Target, a phage tail protein from Morganellaceae: MSLKSSLLKAAPHVEEHSILGATVFIRRLTIAELDEYEHDLQEAQKTGFSSDASKAGAKLILKAICDKTGKALPTKDLPTADELIQAHDTPTLLAAMSFVQRFSYGSVEEAQKN

Starting design, an 83-residue minibinder: SEREVRQYADFFEREIQGAPEELRRKGEDFLRRVRAARSPEESEELFEEILRIFKAAPIQLRPLYNTLRVLRAHIRSYWRERQ

The two are predicted to dock like this:
């Protein structure tokens, strides 16, 4: 096994959580995947449509949902971003978006005490 | 819509309670001022200030920065609808 292959072989960090009213496996997103979300938010700022910002959040959530080993689920097993937006109220979507980001970036443990 | 703006603002207000005290105070001051803003220009000026502050914050607080960007999109939509 080459050093290059070893450095690219990521072990997924997966946990089971309750989000969007369902129990699902969530993986930590890579920096590249989080940058994609921030790019989507930047594009939404250019269009000025709030729905584009909401779609970016729904896409973020869907990207993090996986099987117990961290592998992508079949497309038929996941809703589209538009379906998620239609199915859930704003607080539920916000909680899920915030969780996926905190899970990926790491938490400021007990930030409330600062 | 006004409802969505309120929901995003309330969510941000709840989430900043876990931030370091200085950032929490700045976030609370921002919310008070943006809720009282009387024009889209005033609102945008407030967002430019707060986004700069939160963009410089530790990466673990990046979700708060991104929540502000979503809130900005909704507030822009609110002002556009009032034309």
């Amino acid at each position: 096994m080459s050093l290059k292959s070893s450095l690219l072989k990521a072990a997924p960090h997966v946990e089971e959580h309750s989000i969007l009213g369902a129990t699902v496996f969530i993986r930590r997103l890579t920096i590249a995947e989080l940058d994609e979300y921030e790019h989507d938010l930047q594009e939404a700022q250019k269009t000025g449509f709030s729905s584009d910002a909401s779609k970016a959040g729904a896409k973020l959530i869907l990207k993090a949902i996986c099987d117990k080993t961290g592998k992508a689920l079949p497309t038929k097993d996941l809703p589209t971003a538009d379906e998620l937006i239609q199915a859930h109220d704003t607080p539920t979507l916000l909680a899920a978006m915030s969780f996926v980001q905190r899970f990926s970036y790491g938490s400021v443990e007990e930030a409330q005490k600062n | 819509s006004e409802r969505e703006v309120r929901q995003y603002a309330d969510f941000f207000e709840r989430e900043i309670q876990g931030a370091p005290e200085e950032l929490r105070r700045k976030g609370e001051d921002f919310l008070r001022r943006v809720r009282a803003a009387r024009s889209p220009e005033e609102s945008e000026e407030l967002f430019e200030e707060i986004l700069r502050i939160f963009k410089a914050a530790p990466i673990q607080l990046r979700p708060l920065y991104n929540t502000l960007r979503v809130l900005r999109a909704h507030i822009r939509s609110y002002w556009r609808e009032r034309q």

The site is mostly helical. Binder helix 4 runs past target Y37, E38, L41, Q45 and Q101, reaching the target loop at G48. Binder helix 1 covers target T90, L94, A95 and S98, and the loop before helix 4 meets target Y105 through V108. All structures and binding effects here are computed predictions, and none has been measured. Residues belong to the binder unless marked as the target's.

Round 1 makes Q7A in helix 1 and R80P in helix 4, and the model finds the result less likely to bind. A7 rests against target T90 and P91 but gives up the glutamine's hydrogen bond to target T90. P80 loses the arginine's hydrogen bond to the backbone of target G48, and proline may also disturb the helix. Either edit could be responsible. The starting sequence remains the working design.

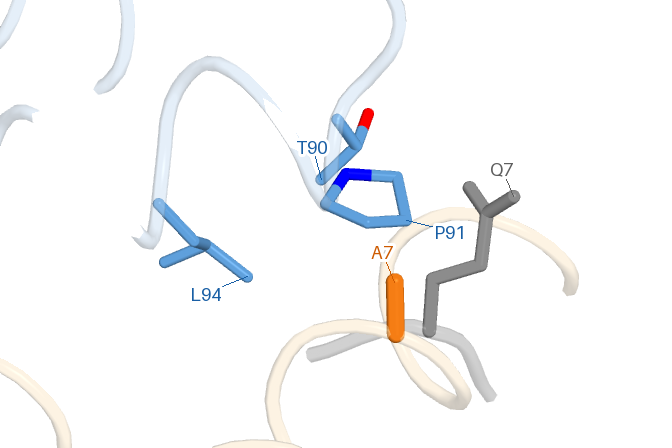
Q7A beside target T90, P91 and L94, with the old side chain gray, the new one orange and target residues blue. Here and below, any dashes link polar atoms that lie close in one sampled model; the description keeps to bonds found in a majority of the models.

Round 2 tries P63H, early in helix 4. By the model, this design is more likely to bind. Histidine keeps the proline's contacts with target Q101 and R102 and drops the one with target Y105, so no new interaction explains the gain. H63 enters the working design.

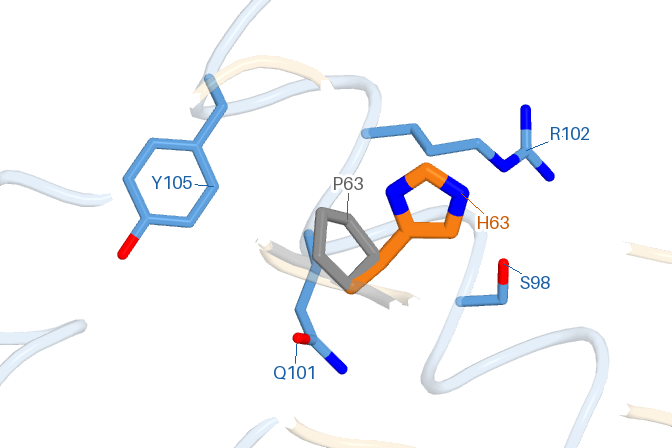
P63H among target S98, Q101, R102 and Y105.

Round 3 pairs H63T with R80T, which lowers the predicted likelihood of binding. T63 still meets target Q101 and R102 and adds target S98, while T80 lets go of target G48. Losing the long arginine is a plausible cost, as in round 1, but again a second edit clouds the reading. Neither edit is kept.

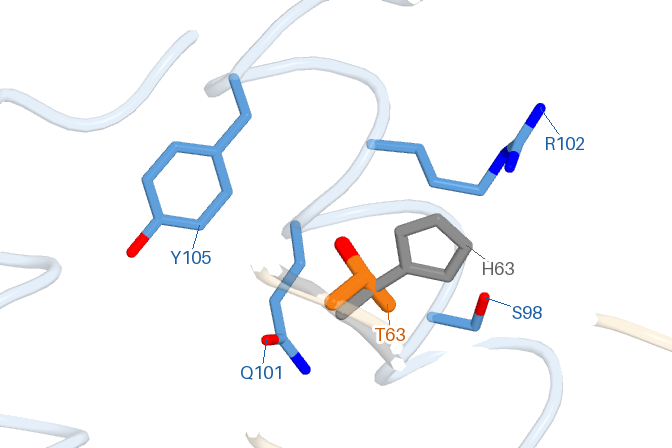
H63T with target S98, Q101, R102 and Y105.

Round 4 introduces R72S in helix 4, leaving the design less likely to bind in the model. R72 only grazes target Q45, and serine makes no lasting contact, while R69 and R76 gain hydrogen bonds to that same target residue. The contacts do not explain the decline, though serine's weaker preference for helices might. R72 stays.

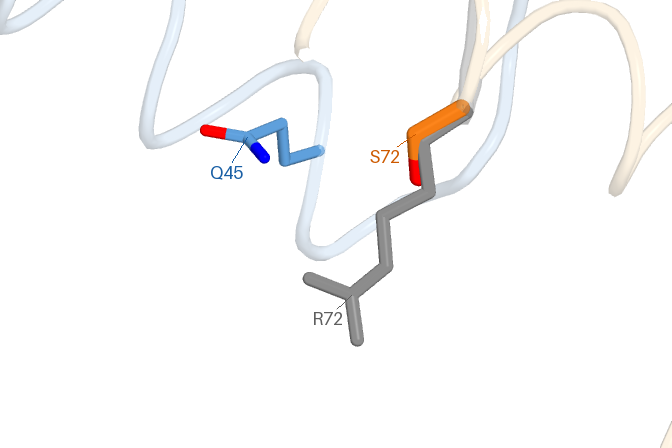
R72S near target Q45.

Round 5 edits both ends of helix 4 with R62N and S77R. The model rates the pair far less likely to bind. N62 hydrogen-bonds to target E38 and Y105, but a neutral amide cannot reproduce the arginine's salt bridge to target E38. R77 forms a hydrogen bond to target S50, which serine only brushed. The lost charge pair is the likelier cause, although it is not isolated, and both edits are dropped.

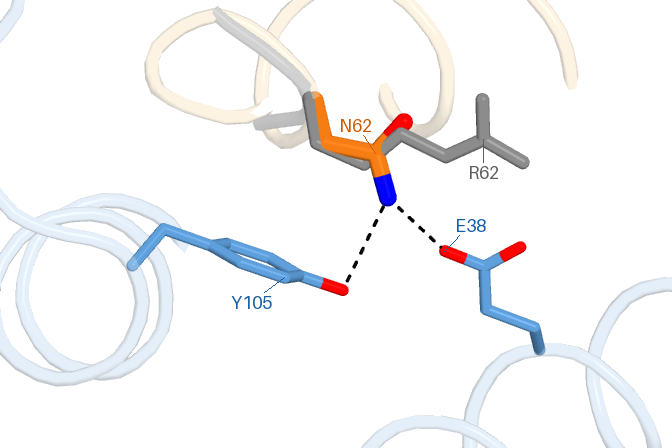
R62N with target E38 and Y105.

Round 6 brings T67L and R69L into the middle of helix 4, and binding becomes more likely by the model. T67 had no stable contact, and L67 just reaches target L94. L69 gives up the arginine's salt bridge to target E38 and lies against target L41 and Q42, with a backbone hydrogen bond to target Q45. Target E38 changes partners, losing N66 but gaining a salt bridge from K55 and packing from Y65, and R72 now hydrogen-bonds to target Q45. Leucine may suit the nonpolar surface of target L41, but neither edit can be credited alone. Both join H63 in the working design.

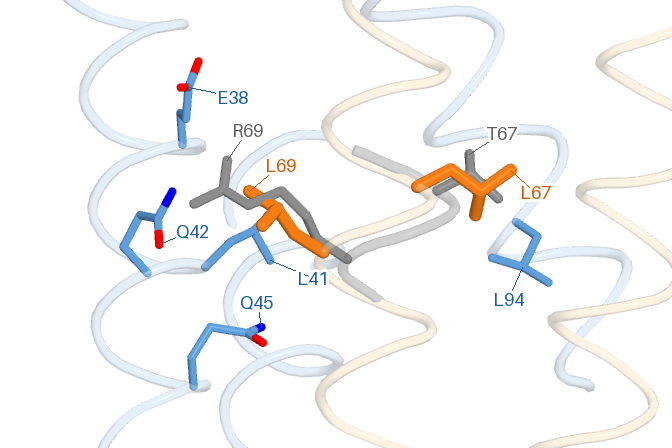
R69L and T67L with target E38, L41, Q42, Q45 and L94.

Round 7 combines Y8V in helix 1 with Q60A in the loop. The design is about as likely to bind, by the model. V8 holds target L94 but leaves target T90, and A60 retains only a faint touch where glutamine lay along target G106, S107 and V108. Those contacts may be dispensable, or offset by new ones such as A73 on target Q45. The working design is unchanged.

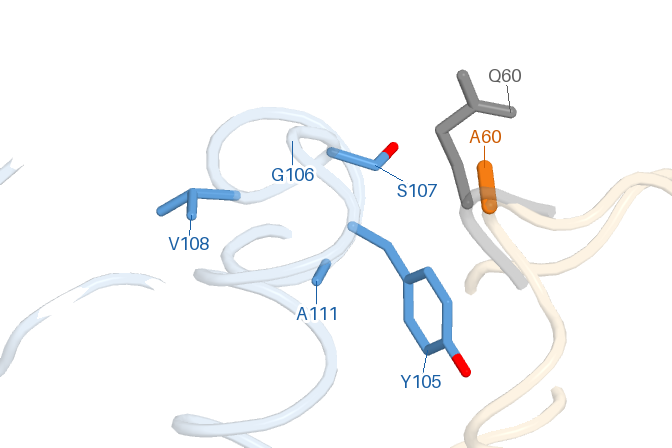
Q60A beside target Y105, G106, S107 and V108.

Round 8, H74F in helix 4, leaves the modelled chance of binding about level. Either ring sits against target S50, suggesting that the histidine's polar nitrogens add little there. H74 is retained.

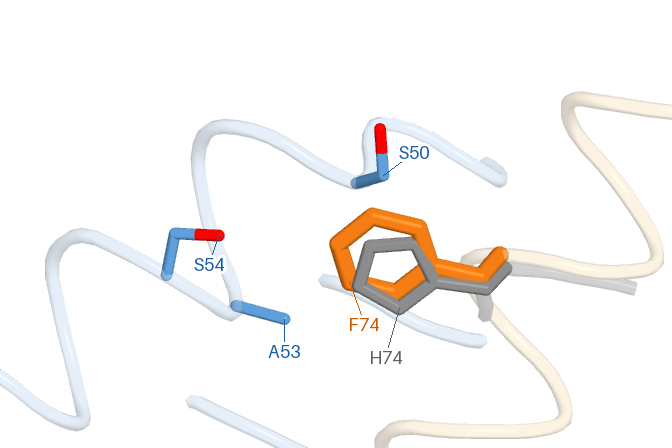
H74F near target S50, A53 and S54.

Round 9 tests Y65H in helix 4, and the model sees little difference in the likelihood of binding. The smaller ring still leans on target E38 but loses the hydrogen bond to target Q42, which therefore seems to contribute little. Y65 stays.

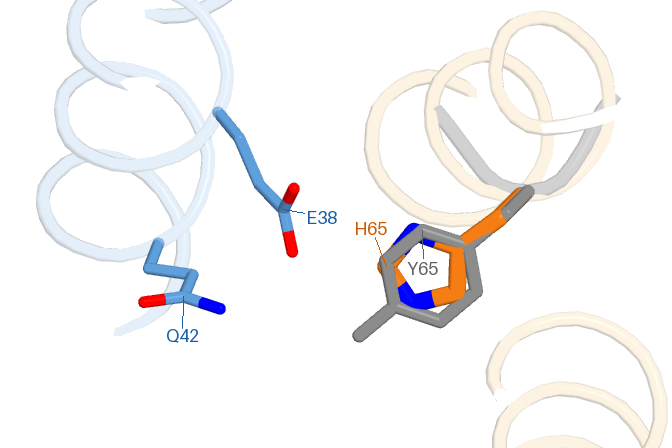
Y65H with target E38 and Q42.

Round 10 restores the starting residue with H63P. Binding is predicted to be about equally likely. Proline keeps target Q101 and trades target R102 for target Y105. The histidine's advantage from round 2 does not reappear, perhaps because the round 6 edits have changed its context, though the contacts do not show how. The working design keeps H63.

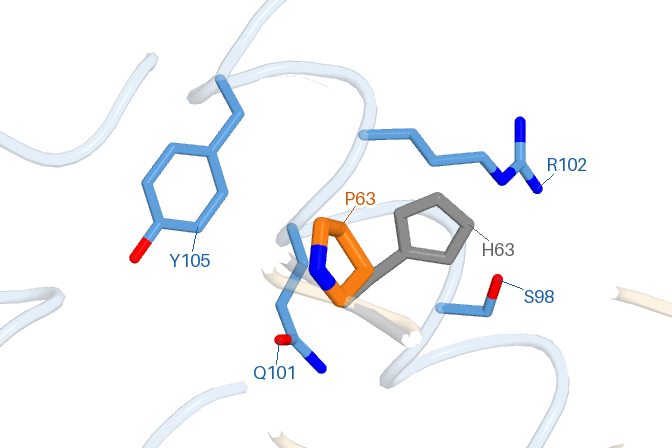
H63P among target S98, Q101, R102 and Y105.

Round 11 makes S77Q, and the design is neither more nor less likely to bind by the model. Serine hardly reaches target G48 and S50, whereas glutamine hydrogen-bonds to both the backbone and side chain of target S50. Such bonds may do little more than replace bonds to water. The edit is set aside.

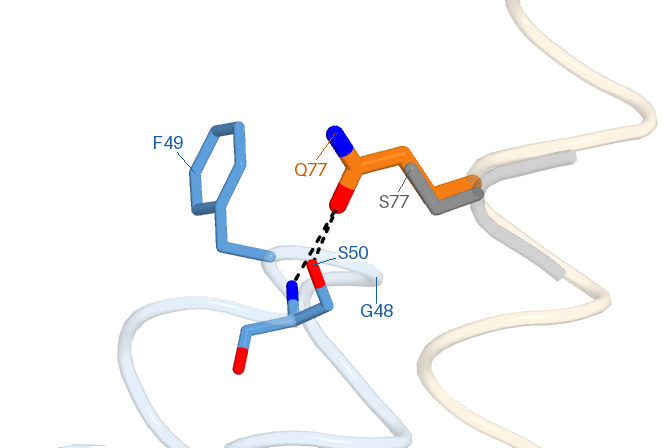
S77Q beside target G48, F49 and S50.

Round 12 couples F11V in helix 1 with H63Q, giving a design the model considers less likely to bind. F11 spans target L94, A95 and S98, while valine reaches only the first. Q63 gains a hydrogen bond to target S98 and leaves target R102, as E15 loses its own bond to that serine. Reduced nonpolar coverage is a reasonable explanation, but the polar rearrangement could also matter. Both edits are discarded.

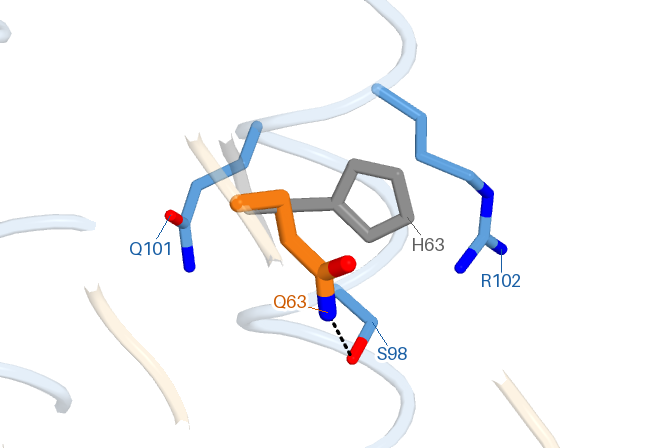
H63Q with target S98, Q101 and R102.

Round 13 puts S39T together with H63P, with no appreciable shift in how likely the model finds binding. Position 39 sits in a loop and holds no target contact with either side chain. P63 meets target Q101 and Y105, matching round 10. Neither edit is carried forward.

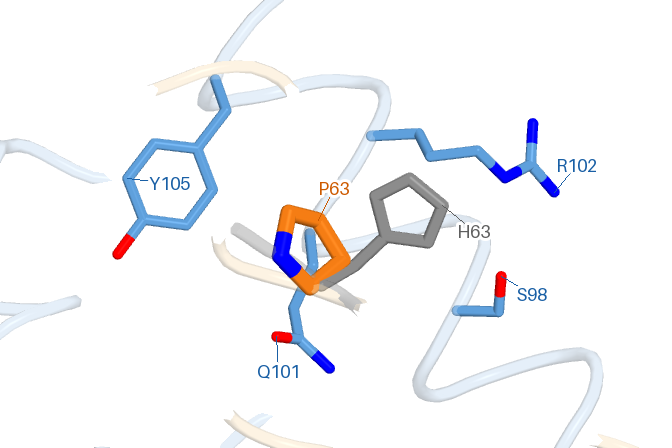
H63P beside target S98, Q101, R102 and Y105.

Round 14 applies R62S and N66Y, a turn apart on helix 4. This design is far less likely to bind, according to the model. S62 still touches target Y105 but has no salt bridge to target E38. Y66 contacts more of the target and moves its hydrogen bond from target Q101 to target Y105, while Q60 slips off target G106 and V108. The parallel with round 5 points to R62, though the tyrosine's bulk may add to the cost. The working design stands.

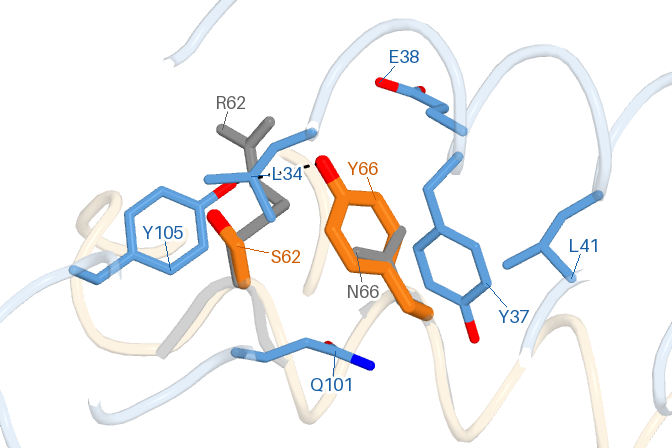
N66Y and R62S with target Y37, E38, L41, Q101 and Y105.

Round 15 tries H63Y, which the model rates about as likely to bind. Tyrosine lies against target Q101 and R102 just as histidine does, so the larger ring appears tolerated without benefit. H63 remains.

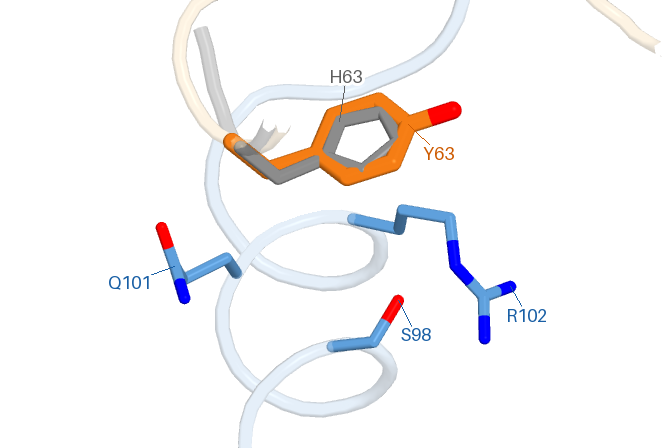
H63Y near target S98, Q101 and R102.

Round 16 joins Y8V to Q60E, and the predicted chance of binding holds steady. V8 again keeps only target L94. E60 narrows its contacts to target S107, with packing and a backbone hydrogen bond. As in round 7, both positions look permissive, and neither edit is adopted.

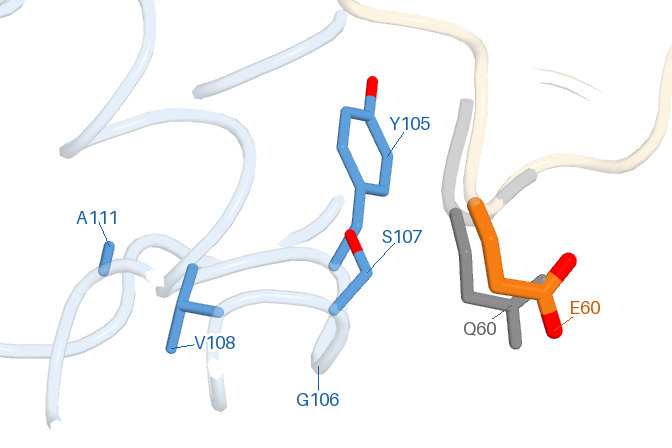
Q60E beside target Y105, G106, S107 and V108.

Round 17 combines Q60E with L69K. By the model, binding is less likely. E60 now only skims target Y105. K69 keeps target L41 but leaves target Q42, and both K55 and Y65 come away from target E38. Since Q60E was tolerated in round 16, suspicion falls on the lysine. That would fit round 6, with leucine suiting this spot better than a long, positive side chain. The edits are dropped.

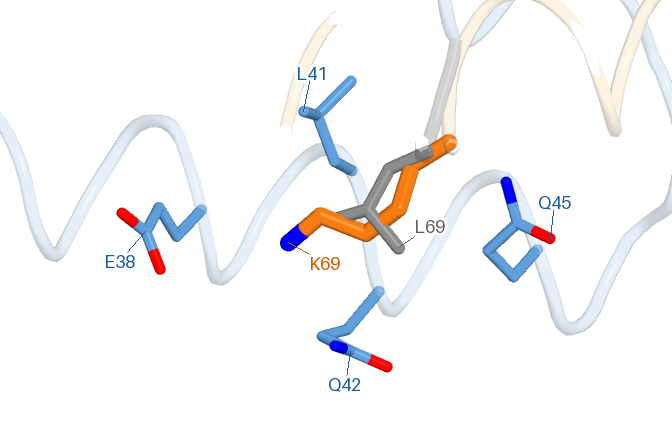
L69K with target E38, L41, Q42 and Q45.

Round 18 makes N66H, and the design is about as likely to bind as before, by the model. Histidine preserves the packing against target Y37 and L41 and the hydrogen bond to target Q101. Its added contacts with target E38 and Y105 bring no evident gain, so N66 stays.

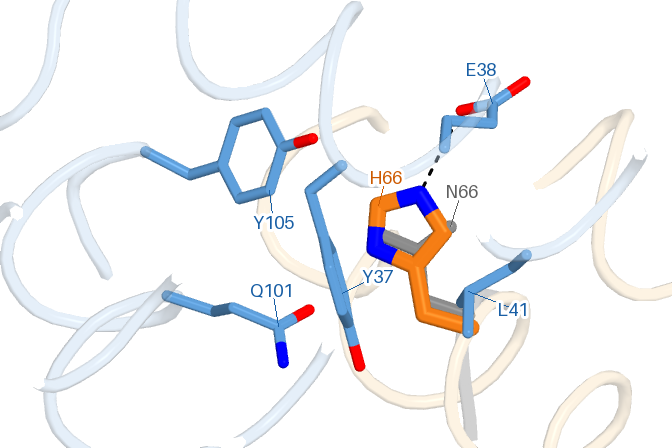
N66H among target Y37, E38, L41, Q101 and Y105.

The best design overall carries P63H, T67L and R69L. The model finds it far more likely to bind than the start and is confident in its interface.

Final design: SEREVRQYADFFEREIQGAPEELRRKGEDFLRRVRAARSPEESEELFEEILRIFKAAPIQLRHLYNLLLVLRAHIRSYWRERQ

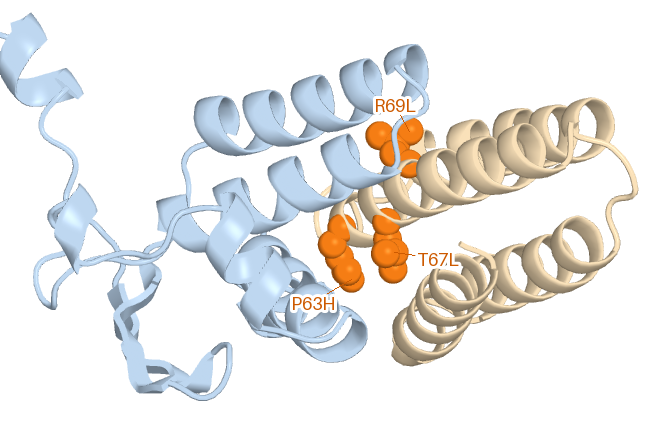
The whole final complex, with the target pale blue, the binder pale orange and the side chains changed by P63H, T67L and R69L as orange spheres.

The predictions favor a binder whose main helix offers positive charge to target E38 and nonpolar side chains to target L41. R62 and K55 supply the charge, and L69 and V70 the packing, with L67 at the edge of target L94. Both large declines involve replacing R62, although always alongside another edit. Position 66 accepts asparagine or histidine, each hydrogen-bonding to target Q101. Evidence from paired edits also favors a large nonpolar ring at 11, over target L94 and A95, and an arginine at 80 that reaches the backbone of target G48.

Position 63 takes histidine, proline or tyrosine once the two leucines are present. Positions 8, 60, 65 and 74 allow some variation, and extra hydrogen bonds at 66 or 77 bring no predicted gain. The model disfavors serine at 72 and, less certainly, a neutral residue at 62, a positive one at 69, and shorter side chains at 11 or 80.